# Reading the interface of a dUTPase minibinder

The target was a dUTPase from Bacillota, an enzyme that hydrolyses dUTP and so helps keep uracil out of DNA.

Target sequence: MTTNVFDVMLQKQKELQLRLGMDLDNFTPKERAAFVKEFSLWAIDEYSEMLHELPYAKGWSKKYDKPDYDHEKQYQLCKEEFIDVLTFSMSVAAALGFTGEEMERMYLEKNGVNHKRQDNNY

Starting binder, 92 residues: SDEDEELALELVDILFAGAERGANAEELDEIIRQFAEATGNRKLGRFFLPMFRFFAVRAEDEGEDVNSEEGLEEIIEALMEAFRRLEALLRQ

In silico complex, binder last:
């Protein structure tokens, strides 16, 4: 399958938001700004929620060393919260007009990776 | 959940009452924030605040008076409909 995983995520978010009454492809400039701003702020809040699940995040707490504290369960909860952050971020990316190809290219460029893909752009 | 739905309906009732008493969009925004804090339900704040603000911007951009009772009631109806659709999706 040749589908870019970023394209899959963008499409899923567009479908979800459309069912909720928001057509990300047809925002006015003011609607786009409102969506991007508010959903970016709530993604930041989701990071805070993730940190509440992280073992040892509260350095003063002794609960993390008790026998009944399940470190593996808490790390799994952190991963679930991180996926929520990603979900909000992909909705914002869709509202900004990203394509999956653009996301892949820009990510690799920012990582300092001048991938062979650039050598193949004839 | 059933508890989230009950709180959402209570919040919607409070918002309608506010609009009927002449509250403006900024005051309804504050009511949503305070309700989420008082109940400790982060899901309600996470859904209702950004959606309220988005629908208010949409209504204003379309030329509606978002501080009139009628304009606010339309925004509240849009919120409730979006919430119902989200609940339906989560039950699949």
């Amino acid at each position: 399958m040749t589908t870019n995983v970023f394209d899959v995520m963008l499409q899923k978010q567009k479908e979800l938001q459309l069912r909720l009454g928001m057509d990300l492809d047809n925002f006015t400039p003011k609607e786009r700004a409102a969506f991007v701003k508010e959903f970016s702020l709530w993604a930041i809040d989701e990071y805070s929620e993730m940190l509440h699940e992280l073992p040892y995040a509260k350095g003063w707490s002794k609960k993390y060393d008790k026998p009944d504290y399940d470190h593996e369960k808490q790390y799994q909860l952190c991963k679930e919260e991180f996926i929520d952050v990603l979900t909000f971020s992909m909705s914002v990316a869709a509202a900004l007009g990203f394509t999956g190809e653009e996301m892949e290219r820009m990510y690799l460029e920012k990582n300092g990776v001048n991938h062979k893909r650039q050598d193949n752009n004839y | 959940s059933d508890e989230d739905e009950e709180l959402a309906l209570e919040l919607v009732d409070i918002l309608f009452a506010g609009a009927e008493r002449g509250a403006n969009a900024e005051e309804l925004d504050e009511i949503i924030r305070q309700f989420a804090e008082a109940t400790g339900n982060r899901k309600l704040g996470r859904f209702f605040l950004p959606m309220f603000r988005f629908f208010a911007v949409r209504a204003e951009d379309e030329g509606e008076d978002v501080n009139s009772e009628e304009g606010l009631e339309e925004i509240i109806e849009a919120l409730m409909e979006a919430f119902r659709r989200l609940e339906a999706l989560l039950r699949q």

The site was mostly helical. It combined nonpolar target residues (Leu20, Met22, Phe27, Phe35, Phe39, Trp42) with charged ones (Arg19, Lys30, Glu31, Glu38, Glu46, Glu49), and the binder faced it with its third and fourth helices.

All structures and binding effects described here were computed, and none was measured in a laboratory. Each mutant was built from, and compared with, the best design so far, called the template.

## 1. Met51 to Ile, Arg53 to Tyr and Leu86 to Trp

Making Met51 to Ile, Arg53 to Tyr and Leu86 to Trp in the binder lowered predicted binding. In the template, Met51 lay against target Met22, Arg53 formed a salt bridge with target Glu38, and Leu86 touched target Leu20. The mutant could not be placed reliably on the target. Lost charge pairing or altered bulk might have been responsible, but the three mutations could not be judged separately.

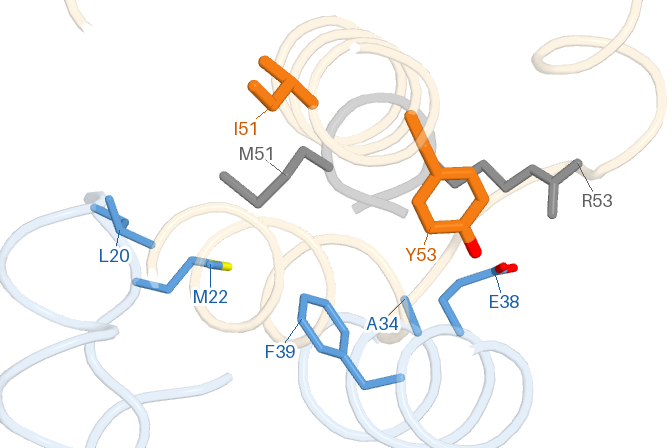
Binder Arg53 to Tyr and Met51 to Ile are overlaid on the template's pose near target Met22, Glu38 and Phe39, with old side chains gray, new ones orange and target residues blue. Here and below, any dashes link polar atoms that lie close in one sampled model; some don't hold up in repeat predictions, and the text doesn't count them.

## 2. Arg58 to Gln

Binder Arg58 to Gln pushed predicted binding downward. The arginine had hydrogen-bonded to the backbone of target Gly21 while resting against target Glu31 and pairing with its charge. Glutamine, shorter and neutral, cannot form that salt bridge, although the mutant's pose was too uncertain to establish a cause.

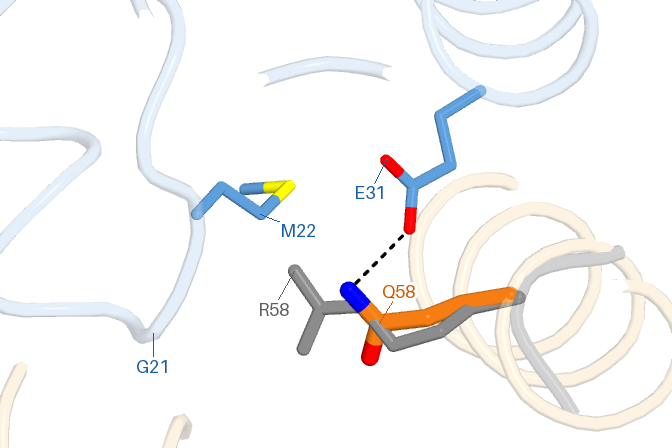
Binder Arg58 to Gln is shown with target Gly21, Met22 and Glu31.

## 3. Asp61 to Tyr

Following binder Asp61 to Tyr, the modelled complex was less stable. The aspartate had hydrogen-bonded to target Thr28 and lain against target Lys30. No dependable pose emerged for the mutant, but a bulky ring plausibly suited this polar spot less well than a carboxylate.

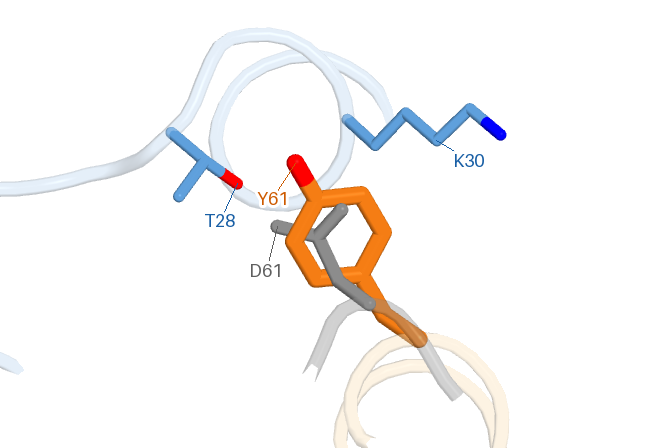
Binder Asp61 to Tyr is shown with target Thr28 and Lys30.

## 4. Phe54 to Leu

The binder carrying Phe54 to Leu was predicted to bind more weakly than the template. Phe54 had nestled among target Met22, Phe27, Glu31 and Phe35, and without it the binder's placement became uncertain. Leucine is also hydrophobic, so the ring's size and flat shape probably mattered.

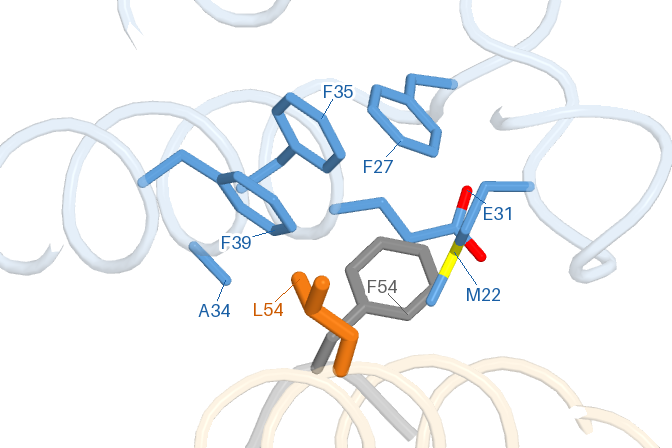
Binder Phe54 to Leu is shown among target Met22, Phe27, Glu31 and Phe35.

## 5. Leu89 to Ile

With binder Leu89 to Ile, binding was expected to stay about level. Both side chains, on the fourth helix, leaned on target Arg19, suggesting that this contact was indifferent to where the side chain branched. The template kept leucine.

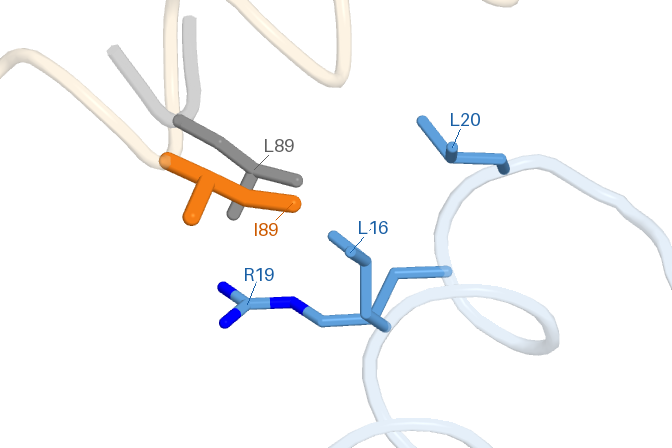
Binder Leu89 to Ile is shown with target Leu16, Arg19 and Leu20.

## 6. Phe54 to His and Leu89 to Gln

Phe54 to His with Leu89 to Gln rendered the binder less sticky in the prediction. Polar groups replaced the phenyl ring beside target Phe27 and Phe35 and the leucine against target Arg19, and no trustworthy pose resulted. Mutant 4 made position 54 the likelier cause, though this pair could not settle it.

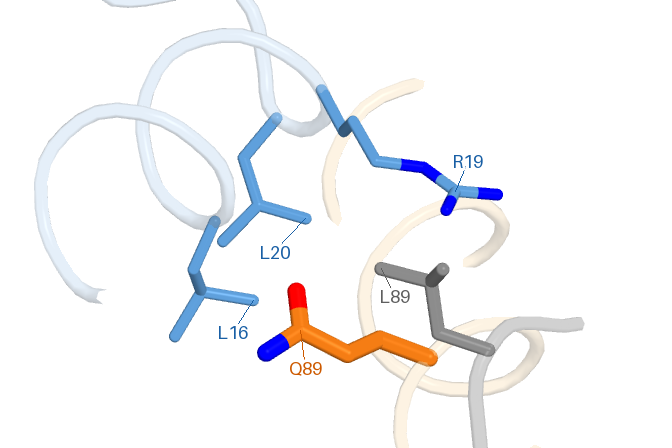
Binder Leu89 to Gln is overlaid on the template's pose near target Leu16, Arg19 and Leu20.

## 7. Pro50 to Ala

When binder Pro50 was changed to Ala, predicted binding went up. Proline had touched target Phe39 and Trp42, whereas alanine kept only Trp42, but its neighbours gained: binder Phe47 met target Trp42, and binder Met51 reached target Phe39. Binder Arg46 switched its salt bridge from target Glu46 to Glu38, while binder Leu86 lost target Leu20.

Proline lacks the backbone NH that a helix uses for hydrogen bonding, so alanine may have let the third helix settle more favorably. This mutant became the template.

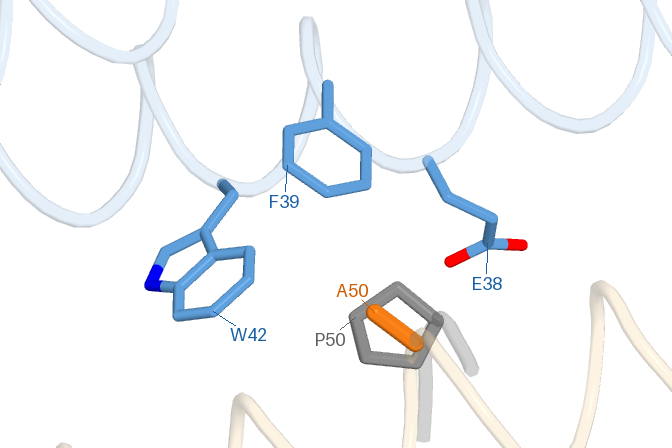
Binder Pro50 to Ala is shown with target Glu38, Phe39 and Trp42.

## 8. Arg58 to Ser

Binder Arg58 to Ser left predicted binding essentially where it was. Serine gave up the hydrogen bond to target Gly21 and the salt bridge to target Glu31, but it touched and hydrogen-bonded to Glu31 instead. Positive charge was therefore apparently dispensable here. The contacts did not explain why glutamine had fared worse, and that test had used a different template. Arg58 was retained.

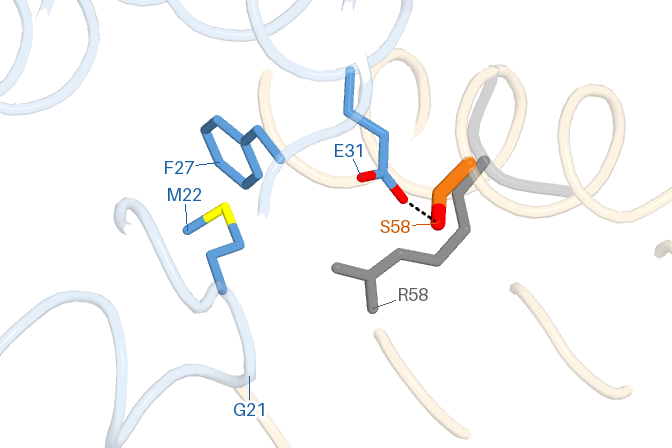
Binder Arg58 to Ser is shown with target Gly21, Met22, Phe27 and Glu31.

## 9. Phe54 to Leu with Ala50 in place

After binder Phe54 to Leu was made on the new template, the computed complex was far less stable. The ring had still been seated among target Met22, Phe27, Glu31 and Phe35, and the mutant again lacked a credible pose. Losses on both templates argued that this aromatic side chain anchored the interface.

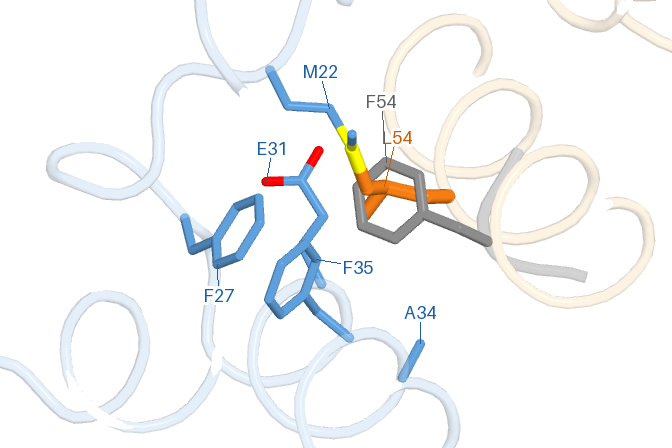
Binder Phe54 to Leu is shown with target Met22, Phe27, Glu31, Ala34 and Phe35.

## 10. Asp61 to Glu

For the binder with Asp61 to Glu, predicted binding was stronger than the template's. Glutamate preserved the hydrogen bond to target Thr28 and the contact with target Lys30, and now also packed against Thr28. The extra methylene seemed to improve the fit while keeping the carboxylate that tyrosine had lacked, despite bringing it near the negative charge of target Glu31. Glu61 was carried forward.

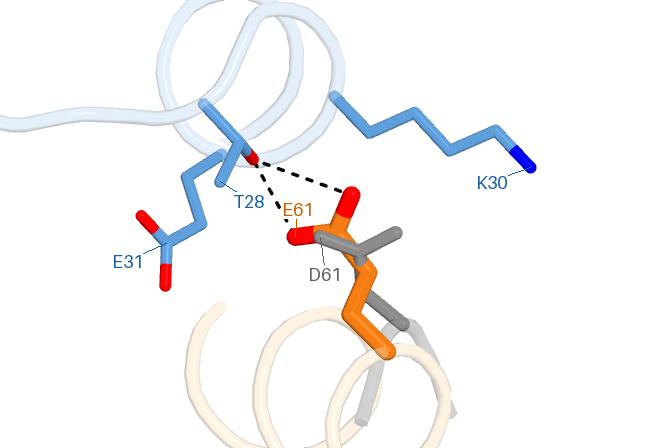
Binder Asp61 to Glu is shown with target Thr28, Lys30 and Glu31.

## 11. Val57 to Ala

Once binder Val57 was changed to Ala, binding was expected to decrease. Valine had rested on target Lys30 and Ala34, whereas alanine only grazed Ala34. Removing two methyl groups probably left this patch underfilled.

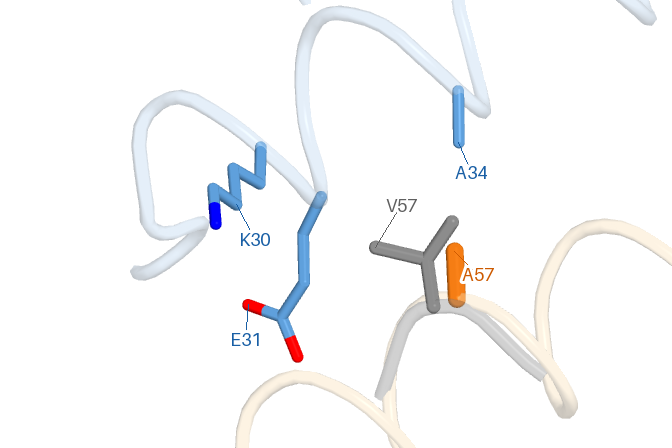
Binder Val57 to Ala is shown with target Lys30, Glu31 and Ala34.

## 12. Arg42 to Lys, Val57 to Gln and Arg58 to Tyr

Together, Arg42 to Lys, Val57 to Gln and Arg58 to Tyr made the modelled binder much less sticky. In the template, Arg42 paired with target Glu49, Val57 covered target Lys30 and Ala34, and Arg58 engaged target Gly21 and Glu31. The mutant had no reliable placement. A polar group at 57 or a ring at 58 could have fitted poorly, but neither was tested alone.

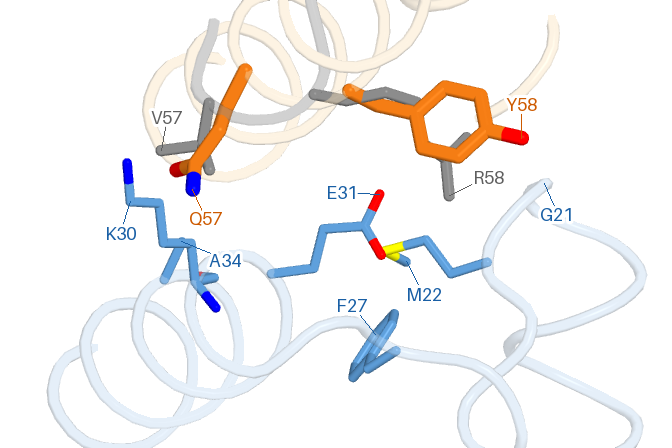
Binder Val57 to Gln and Arg58 to Tyr are shown near target Gly21, Lys30, Glu31 and Ala34.

## 13. Met51 to Leu and Leu89 to Ile

Introducing Met51 to Leu and Leu89 to Ile into the binder raised predicted binding. The partners were unchanged, target Met22 and Phe39 for position 51 and target Arg19 for position 89, so the contacts did not explain the gain. Ile89 alone had been neutral on an earlier template, which hinted at Leu51, a less flexible residue than methionine, without proving it. Both mutations entered the template.

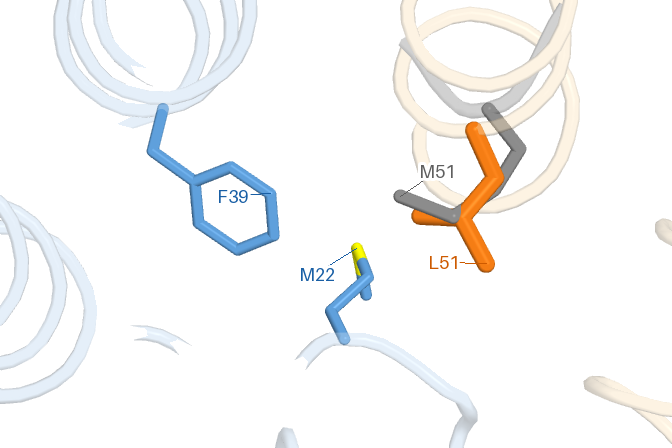
Binder Met51 to Leu is shown with target Met22 and Phe39.

## 14. Arg42 to Lys

Binder Arg42 to Lys did little to move predicted binding either way. In this template, arginine formed salt bridges with target Glu46, Glu49 and Glu81, and lysine kept only the one with Glu49. A positive charge near that residue may have been enough, which also made Lys42 a less likely cause of the loss in mutant 12. The template kept arginine.

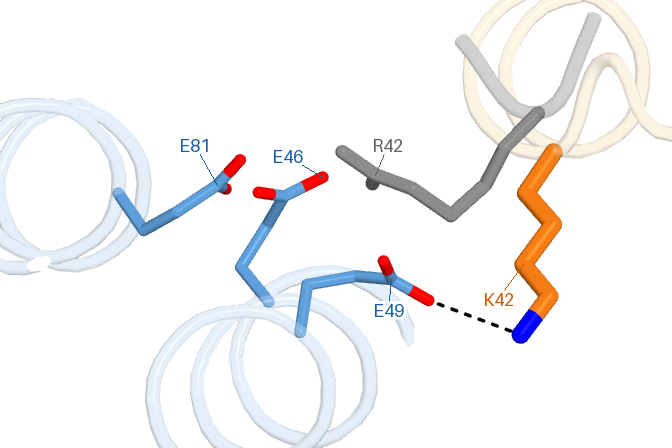
Binder Arg42 to Lys is shown with target Glu46, Glu49 and Glu81.

## 15. Leu51 to His

Following binder Leu51 to His, the complex was predicted to be less stable. Leucine had bridged target Met22 and Phe39, while histidine touched only Met22. Its polar ring was probably a poorer match for this greasy surface.

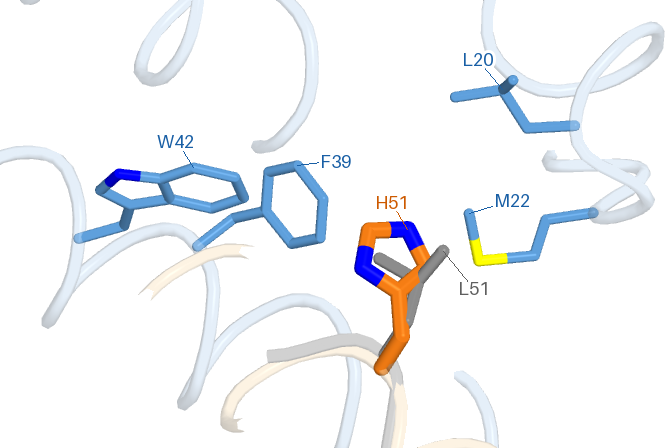
Binder Leu51 to His is shown with target Leu20, Met22, Phe39 and Trp42.

## 16. Arg33 to Gln, Ala88 to Glu and Ile89 to Ala

The binder combining Arg33 to Gln, Ala88 to Glu and Ile89 to Ala had stronger computed binding than the template. Position 33, on the second helix, and position 88, on the fourth, made no persistent target contact before or after. Ile89 had leaned on target Arg19, whereas alanine merely brushed target Leu16 and Arg19. These contacts did not account for the gain, and no single mutation could be credited. All three were kept.

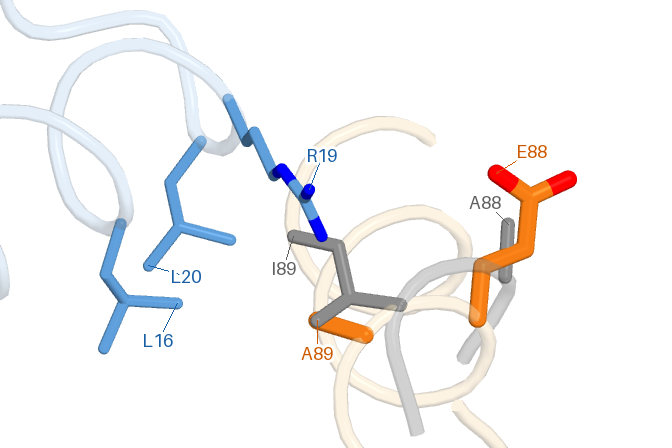
Binder Ile89 to Ala and Ala88 to Glu are shown with target Leu16, Arg19 and Leu20.

## The resulting design

Mutant 16 was the best overall, with a confidently modelled interface and far stronger predicted binding than the starting binder. It carried Gln33, Ala50, Leu51, Glu61, Glu88 and Ala89.

Final sequence: SDEDEELALELVDILFAGAERGANAEELDEIIQQFAEATGNRKLGRFFLALFRFFAVRAEEEGEDVNSEEGLEEIIEALMEAFRRLEEALRQ

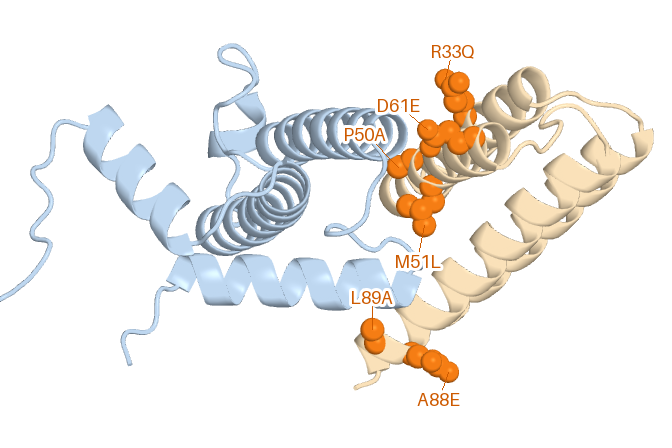
The whole final complex shows the target in pale blue, the binder in pale orange and side chains that differ from the start as orange spheres.

## What this target wants from a binder

The predictions favored a hydrophobic face on the binder's third helix. Phe54 sat among target Met22, Phe27 and Phe35, Leu51 spanned target Met22 and Phe39, and Val57 covered target Lys30 and Ala34. Helix-friendly Ala50 lay against target Trp42, alongside binder Phe47.

Around that face, they favored binder Glu61 at target Thr28 and Lys30. Arg or Lys served at binder position 42, opposite target Glu49, and Arg or Ser at 58, opposite target Glu31. Binder Lys43, Arg46 and Arg53 also paired with target acids, though none was tested alone. Position 89 appeared not to need a large side chain.

The choices to avoid in the binder, by these predictions, were proline at 50, histidine at 51, alanine at 57, glutamine at 58, tyrosine at 61 and, most clearly, leucine in place of the aromatic ring at 54.